# Side-chain replacements in an antibody Fv against UPF0310 protein AKJ09_10364

The target was the bacterial UPF0310 protein AKJ09_10364: MSAWLGVVSCAHVQRGVAGSFAQLCHGKAAPLRRMKRGDWLVYYSPSLEMGGSPLRAFTAIGRIEDDEVFSFDMGGGFVPYRRRVRYLPAEHVALSDIQDRLELCARPNWGMALRRGHLPLSPLDLAVIASAMGVRSGVIPESHAA

The starting Fv, numbered sequentially along its heavy and light chains, was: VH: QVQLQESGPGLVKPSETLSLTCTVSGFFDGGAFKHWVRQAPGKGLEWLGVITNLGETQYNTPFTSRLTISVDTSKNQFSLKLSSVTAADTAVYYCARRFSSSEYHWGQGTLVTVSS VL: EIVLTQSPDFQSVTPKEKVTITCRASQSVEFALHWYQQKPDQSPKLLIKHANKLASGIPSRFSGSGSGTDFTLTINSLEAEDAATYYCQQKFSKPYTFGQGTKLEIK

Computed backbone of the complex, before any changes:
């Protein structure tokens, strides 16, 4: 069972939370296919809206619900891929509040890694982020059972 | 700027229901946890409960049978109801929620007295 | 339920002294420990978040340390305005409990 970080504006994260889905890397299928059912997905939002005011916070956490990668017609010829996610109750946490506890931020040029939009998250970093977001750490599922 | 304001009756009779509303002005972030905390006169802070960003409620153990926390997003409000009150429920009641990723904001508090 | 025990309950202190207040958790709360200041007739004000991060607008004389079960709030050079009651709170596990408080007074 793996953990992943998705880099998505807060407004898009909120839509995904409301709709119980993930859409990553401008709607590409490949990042979604790399994840397995039961994997953790954490969102980092550099901004409130795409291209808008800075936020720099972790904004959602959930688990990949099933194995299906599906397309969704958003109109205007845009048909991104999505994946179902079961989101947990969680508060936003500023990166600056926990940055010094994260392996992700341990090297000087870590911000360049975030431009990938989807990357692996270590077990340590998952635990630090989830705890700070108010996810019950003793209830973070270790099992794939639904 | 974000402000929280508690409102409701300042006097409640024993055995009745204490009802308070927290109104959030300025920016409203629907993703925040929304808390109620109280403080009896001369005593410490007591966490009452929370409604999460996904609508899940959790109440402190002594209040599980008497407490209801709810949210009305159309009015930027969240509310507290505490049933079957006694003099022991006399306290200043605070609402609190996170406004930004970095900090919590508290209301100014409202005193509720339970007395005949 | 996680019990937080603060020490001392009360301390009378001289301005410019260093003040240390401790908070011990009955089980690990990792770094999910926060400190509040409450002055008479005011709502609590966040001082320290996540054990050691200074909240916005808080003077640098305040600092926090610790993880797991043992936490410390330090006021490096006490000022008269720091006379208040100080509370720790854990947000690791619901219910989100508070310590009993530490009252600081100025001599």
């Amino acid at each position: 069972m793996s953990a992943w970080l998705g880099v998505v504006s807060c407004a898009h994260v909120q839509r995904g939370v409301a709709g119980s889905f993930a859409q990553l890397c401008h709607g590409k299928a490949a990042p979604l296919r790399r994840m397995k059912r039961g994997d953790w997905l954490v969102y980092y939002s550099p901004s409130l809206e795409m291209g808008g005011s800075p936020l720099r916070a972790f904004t959602a956490i959930g688990r990949i619900e099933d194995d299906e990668v599906f397309s969704f017609d958003m109109g205007g010829g845009f048909v991104p891929y999505r994946r179902r996610v079961r989101y947990l109750p969680a508060e936003h946490v500023a990166l600056s509040d926990i940055q010094d506890r994260l392996e992700l931020c341990a090297r000087p040029n870590w911000g360049m890694a975030l431009r990938r939009g989807h990357l692996p998250l270590s077990p340590l970093d998952l635990a630090v982020i989830a705890s700070a977001m108010g996810v019950r750490s003793g209830v973070i599922p270790e099992s794939h059972a639904a | 700027q974000v402000q929280l304001q508690e409102s409701g009756p300042g006097l409640v009779k024993p055995s009745e229901t204490l009802s308070l509303t927290c109104t959030v002005s300025g920016f409203f972030d629907g993703g925040a946890f929304k808390h109620w905390v109280r403080q009896a006169p001369g005593k410490g802070l007591e966490w009452l409960g929370v409604i999460t960003n996904l609508g899940e409620t959790q109440y402190n153990t002594p209040f599980t049978s008497r407490l209801t926390i709810s949210v009305d997003t159309s009015k930027n409000q969240f509310s507290l109801k505490l049933s079957s009150v006694t003099a022991a429920d006399t306290a200043v009641y605070y609402c609190a929620r996170r406004f930004s990723s970095s900090e919590y904001h508290w209301g100014q508090g409202t005193l509720v007295t339970v007395s005949s | 339920e996680i019990v937080l025990t603060q020490s001392p309950d009360f301390q009378s202190v001289t301005p410019k002294e260093k003040v240390t207040i401790t908070c011990r958790a009955s089980q690990s709360v990792e770094f999910a420990l926060h400190w509040y200041q409450q002055k008479p007739d005011q709502s609590p004000k966040l001082l320290i978040k996540h054990a050691n991060k200074l909240a916005s607008g808080i003077p640098s004389r305040f600092s926090g340390s610790g993880s797991g079960t043992d936490f410390t709030l330090t006021i490096n050079s006490l000022e008269a305005e720091d006379a208040a009651t100080y509370y720790c709170q854990q947000k690791f596990s619901k219910p989100y409990t508070f310590g009993q408080g530490t009252k600081l007074e100025i001599k």

Every structure and binding outcome here was predicted by computation, and nothing was measured.

## Heavy N53I

The heavy N53I mutant was predicted to bind the target far less avidly than the incumbent, which at this stage was the starting design. In CDR-H2, heavy Asn53 had hydrogen-bonded to the backbone of target Ala90. An isoleucine side chain cannot form that bond, but the mutant could not be placed reliably on the target, so the cause remained uncertain. Asparagine was retained.

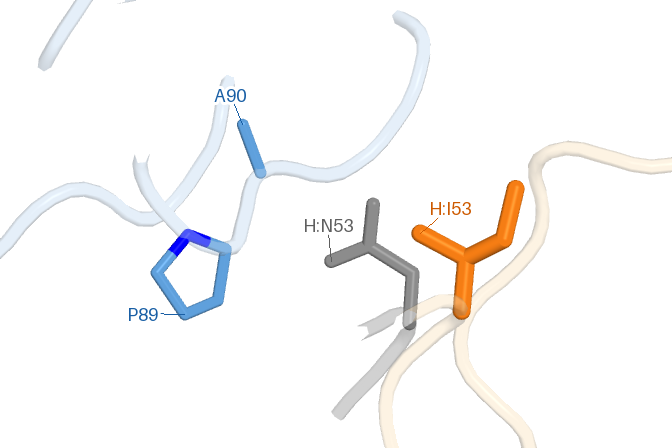
Heavy N53I is shown with target Pro89 and Ala90, with the old side chain in gray, the new one in orange and target residues in blue. Only one of the repeated predictions is pictured each time, with dashes for its possible hydrogen bonds; the text goes by what most predictions agree on, which may be fewer bonds.

## Heavy D29T and Y104L

Carrying heavy D29T and Y104L, the modelled complex appeared less stable than the incumbent, and the pair was dropped. Heavy Thr29 in CDR-H1 only grazed target Gln14, as the aspartate had. In CDR-H3, heavy Tyr104 had lain against target Glu91 and hydrogen-bonded to it, whereas leucine, lacking a hydroxyl, made no lasting contact. Light Phe31 also lost its packing with target Ile98, Val128 and Ala132. Y104L seemed the likelier cause, although it was not tested alone.

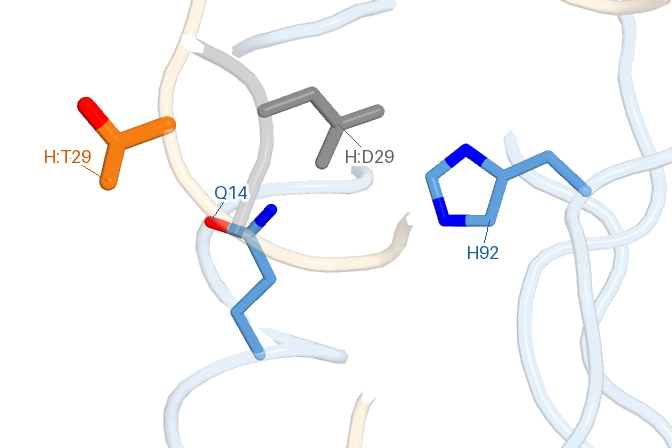
Heavy D29T is shown with target Gln14 and His92.

## Heavy S101M

Heavy S101M probably impaired binding severely, according to the prediction, and was rejected. Heavy Ser101 in CDR-H3 had rested against target Ala94, their backbones joined by a hydrogen bond, while methionine merely brushed target Leu55. Heavy Asp29 gained a hydrogen bond to target Gln14, but heavy Phe33 lost its backbone bond to target Glu91, and light Phe31 left target Ile98 and Val128. A long side chain may have prevented the close approach that backbone pairing requires.

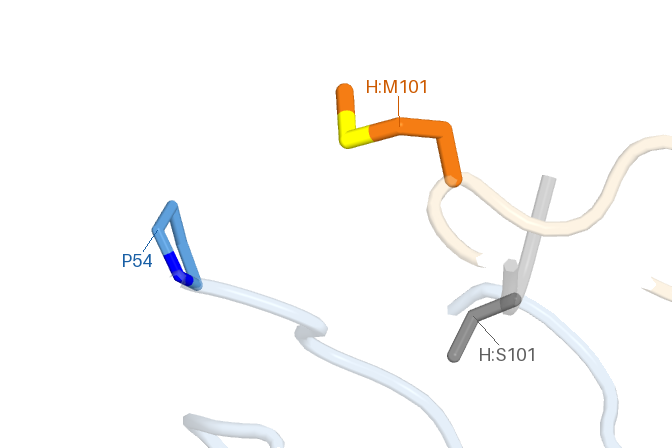
Heavy S101M is shown with target Pro54, the old binder superimposed on the new pose.

## Heavy G31I and N53T

The heavy G31I/N53T mutant was expected to bind less avidly than the incumbent and was set aside. In CDR-H1, heavy Gly31 had scarcely reached target Ala90, and isoleucine added packing against target Gln14 and His92. However, heavy Thr53 only skimmed target Pro89 and Ala90, without the asparagine's hydrogen bond, and the backbone bond from heavy Phe33 to target Glu91 disappeared. The added nonpolar contact apparently did not offset these losses, though the two replacements were not separated.

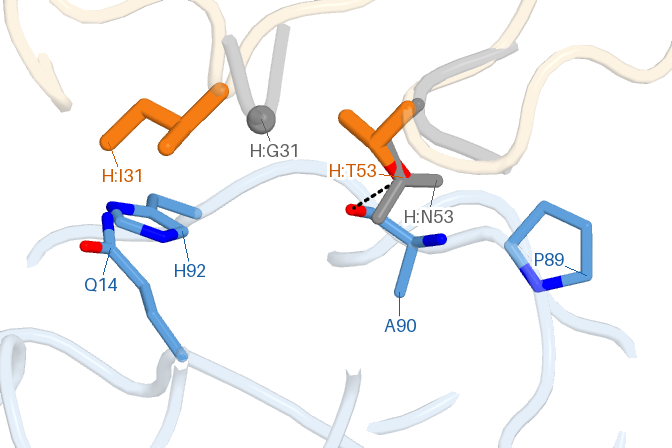
Heavy G31I and N53T are shown with target Gln14, Pro89, Ala90 and His92.

## Heavy F33L and S101A

With heavy F33L and S101A, the predicted complex appeared about as stable as the incumbent, which stayed in place. Heavy Leu33 in CDR-H1 covered target Pro89, Ala90 and Glu91 as phenylalanine had, but lacked its backbone hydrogen bond. Heavy Ala101 lost the serine's backbone pairing and lay only loosely against target Leu55, Ala94 and Asp97.

Elsewhere, heavy His35 gained a hydrogen bond to target Glu91, heavy Asn53 lost its bond to target Ala90, and heavy Leu54 moved from target Leu88 and Pro89 to Val17 and Ala18. These gains and losses may have roughly cancelled.

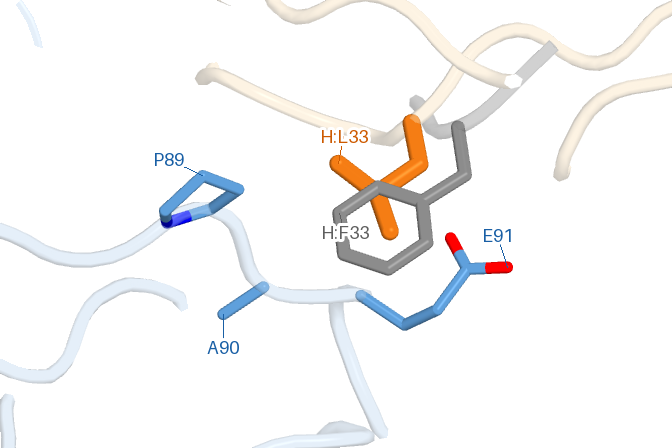
Heavy F33L is shown with target Pro89, Ala90 and Glu91.

## Heavy A32Y and light Y96Q

Heavy A32Y with light Y96Q was predicted to impair binding greatly, and neither was kept. Heavy Ala32 in CDR-H1 had been in marginal contact with target Glu91, and the tyrosine instead leaned on target His92. In CDR-L3, light Gln96 gave up the faint contact of Tyr96 with target Gly134. Heavy Ser101 also lost both its packing and its backbone bond with target Ala94. The new ring may have displaced CDR-H3, but a contribution from the light-chain replacement could not be excluded.

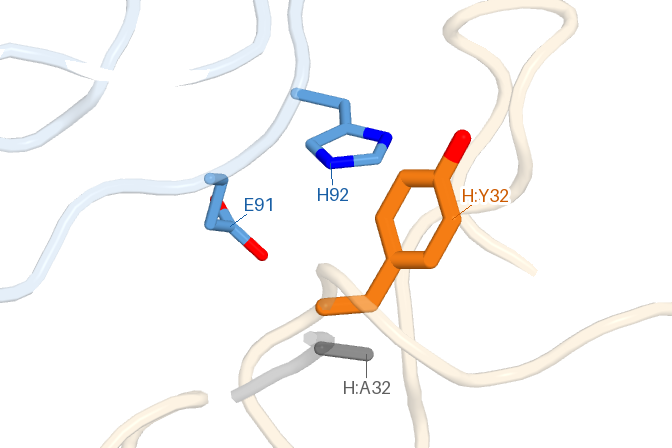
Heavy A32Y is shown with target Glu91 and His92.

## Light A32L

The light A32L mutant was predicted to bind more avidly than the incumbent and took its place. Light Ala32 in CDR-L1 had made no persistent contact, whereas leucine reached Ser131 in a target helix. The gain came even though light Glu30 lost its hydrogen bond to that serine, light His50 its packing with target Ala132, and light Lys53 its packing with target Asp97. The larger nonpolar side chain plausibly filled space beside the helix that alanine had left open.

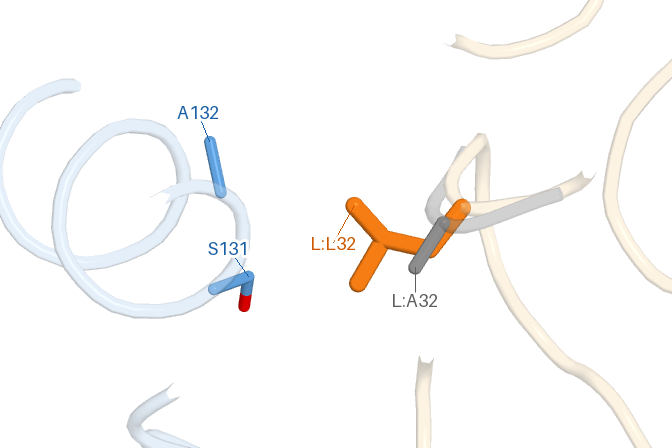
Light A32L is shown with target Ser131 and Ala132.

## Heavy D29Y and E56R

Carrying heavy D29Y and E56R, the computed complex appeared less stable than the new incumbent, so both were discarded. Heavy Tyr29 packed against target His92 and hydrogen-bonded to it, where aspartate had hardly made contact. In CDR-H2, heavy Arg56 lay on target Pro89 as glutamate had, despite the reversed charge, and light Lys53 regained its packing with target Asp97. These contacts did not explain the decline.

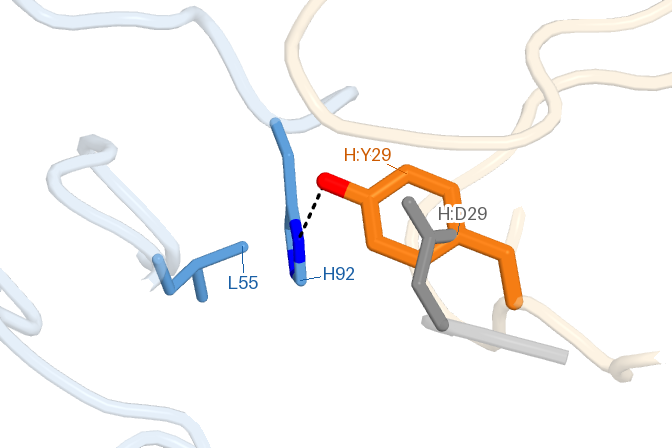
Heavy D29Y is shown with target Leu55 and His92.

## Heavy D29V and S100F

In the model, heavy D29V and S100F probably weakened binding by a wide margin, and they were not carried forward. Heavy Val29 lost the aspartate's slight contact with target His92. Heavy Ser100 in CDR-H3 had had no regular partner, while phenylalanine pressed against target Cys10, Leu48, Leu55 and His92. Meanwhile, heavy Phe33 lost its backbone bond to target Glu91. Accommodating the ring may have disturbed the neighbouring loop, though its effect was not isolated.

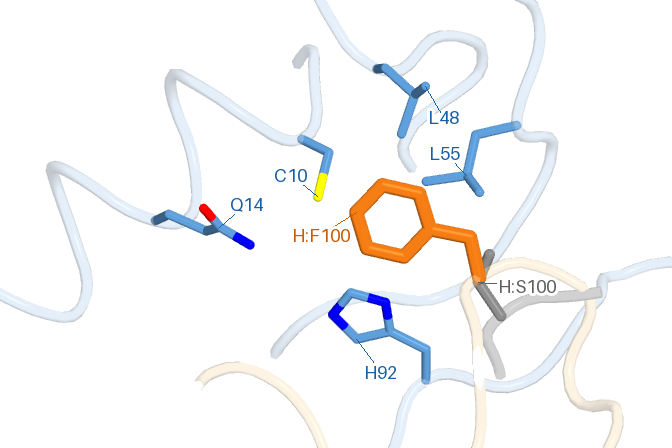
Heavy S100F is shown with target Cys10, Gln14, Leu48, Leu55 and His92.

## Heavy R98K and S101A

The heavy R98K/S101A mutant was expected to bind more avidly than the incumbent, and both CDR-H3 replacements were carried forward with light A32L. Heavy Lys98 kept the arginine's packing against target Glu91 but traded the salt bridge for a hydrogen bond to the backbone of target His92. Heavy Ser101 had only grazed target Ala94 in the A32L background, whereas alanine settled against target His92, Val93 and Ala94 and paired with the Ala94 backbone.

The backbone of heavy Asp29 also gained a bond to target His92, and heavy Phe33 reached target Gly134, while light His50 lost its packing with target Asp97. The smaller side chains may have let CDR-H3 lie closer along the target loop. S101A had brought no net gain alongside F33L, and neither replacement could be credited alone.

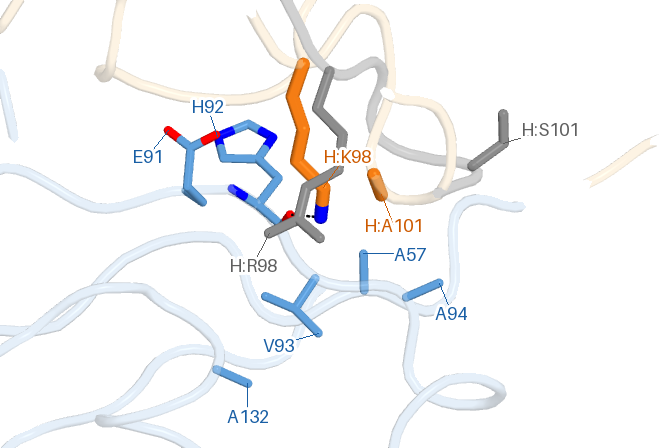
Heavy R98K and S101A are shown with target Ala57, Glu91, His92, Val93, Ala94 and Ala132.

## Light F31M

With light F31M, the modelled complex appeared far less stable than the incumbent, and phenylalanine was retained. Light Phe31 in CDR-L1 had sat against the helical target residues Arg101, Val128 and Ala132, but methionine found no lasting contact. The binder shifted, losing backbone hydrogen bonds from heavy Asp29, heavy Ala101 and light His50 to target His92, Ala94 and Arg101, respectively. The broad, rigid ring seemed to anchor the Fv in a way that a flexible hydrophobic chain could not.

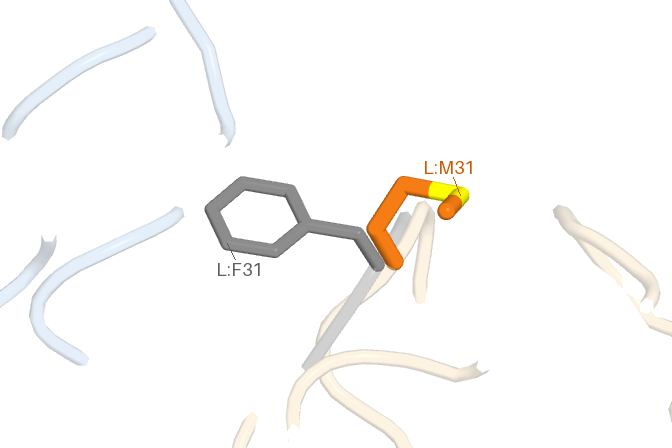
Light F31M is shown with the old binder superimposed on the new pose and no target residue near enough to draw.

## Heavy D29I and light S93D

Heavy D29I with light S93D probably made little difference to predicted binding, and the incumbent stood. Heavy Ile29 packed against target His92 in place of the earlier backbone hydrogen bond. In CDR-L3, light Asp93 brushed target Ser137, where the original serine had made no consistent contact. Heavy Phe33 lost its packing with target Gly134, as did heavy Ala101 with target Val93. The new contacts may have compensated.

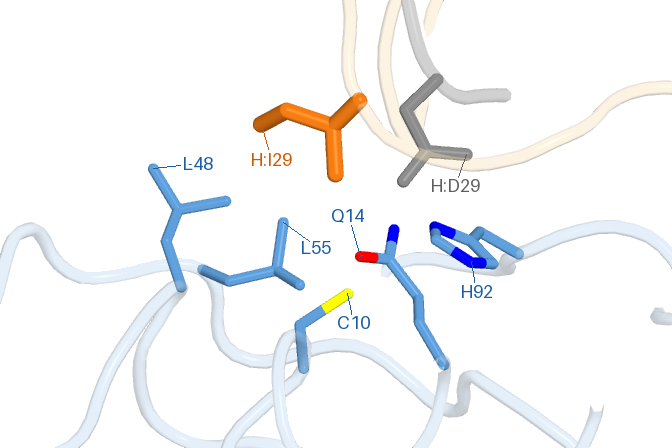
Heavy D29I is shown with target Cys10, Gln14, Leu48, Leu55 and His92.

## Heavy G30P and K98Y

The heavy G30P/K98Y mutant was predicted to bind less avidly than the incumbent and was rejected. In CDR-H1, heavy Pro30 lost the glycine's backbone pairing with target His92. Heavy Tyr98 only skimmed target Glu91 and His92, without the lysine's packing or hydrogen bond. Heavy Asp29 and Phe33 lost their backbone bonds too, and the latter left target Gly134.

New contacts of heavy Phe27, light Glu30 and light Leu32 with target Leu48, Ser131 and Ala132, respectively, apparently did not make up the difference. Either proline, which is rigid and lacks a backbone NH, or the bulky, uncharged tyrosine could have been responsible.

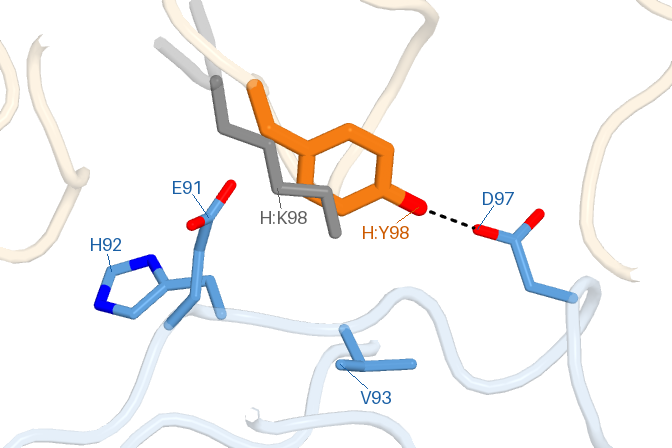
Heavy K98Y is shown with target Glu91, His92, Val93 and Asp97.

## Heavy G30S and light H50W

Carrying heavy G30S and light H50W, the computed complex appeared about as stable as the incumbent, and neither was adopted. With serine at heavy position 30, both that residue and heavy Asp29 lost their backbone bonds to target His92. In CDR-L2, light Trp50 preserved the histidine's backbone bond to target Arg101 and added packing against target Asp97 and Ala132. The larger ring may have balanced the heavy-chain losses, or both changes may have mattered little.

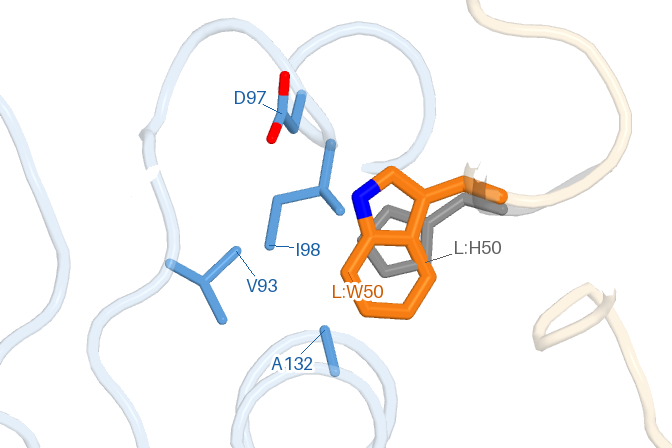
Light H50W is shown with target Val93, Asp97, Ile98 and Ala132.

## The resulting design

The best design combined light A32L with heavy R98K and S101A. It was predicted to bind far better than the start, through a confidently modelled interface.

Its sequence was: VH: QVQLQESGPGLVKPSETLSLTCTVSGFFDGGAFKHWVRQAPGKGLEWLGVITNLGETQYNTPFTSRLTISVDTSKNQFSLKLSSVTAADTAVYYCARKFSASEYHWGQGTLVTVSS VL: EIVLTQSPDFQSVTPKEKVTITCRASQSVEFLLHWYQQKPDQSPKLLIKHANKLASGIPSRFSGSGSGTDFTLTINSLEAEDAATYYCQQKFSKPYTFGQGTKLEIK

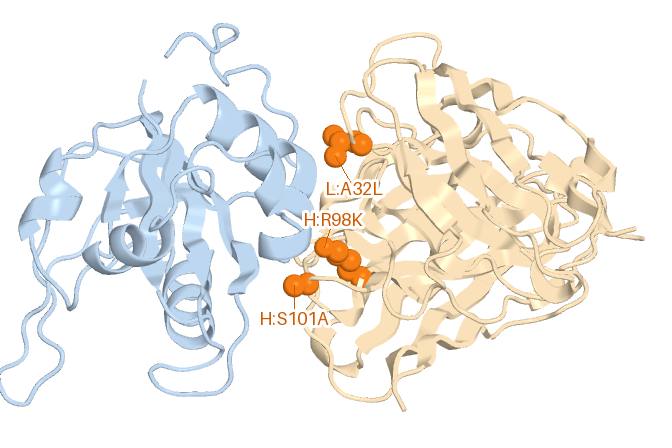
The whole final complex is shown with the target in pale blue, the binder in pale orange and the side chains that differ from the start as orange spheres.

## What the predictions favored

Along the target loop from Pro89 to Ala94, the predictions favored a close-fitting heavy chain held by backbone hydrogen bonds from positions 29, 30, 32, 33 and 101. This went with small residues (heavy Gly30, Ala32 and Ala101), a hydrophobic side chain at heavy 33, and heavy Lys98 reaching past target Glu91 to the His92 backbone. Asparagine remained preferable at heavy 53, although its hydrogen bond was absent from the final interface.

On the target helices, they favored aromatic light Phe31 against target Arg101, Val128 and Ala132, and light Leu32 against target Ser131. Positively charged light Lys49 and Lys53 formed salt bridges with target Asp97 and Asp100, but were never varied.

The clearest replacements to avoid were heavy N53I, heavy S101M and light F31M. New aromatic rings at heavy 29, 32, 98 and 100 also accompanied weaker predicted binding, although each came with a second replacement. Added bulk was best confined to places where it left the loop's backbone pairing and the light Phe31 anchor intact.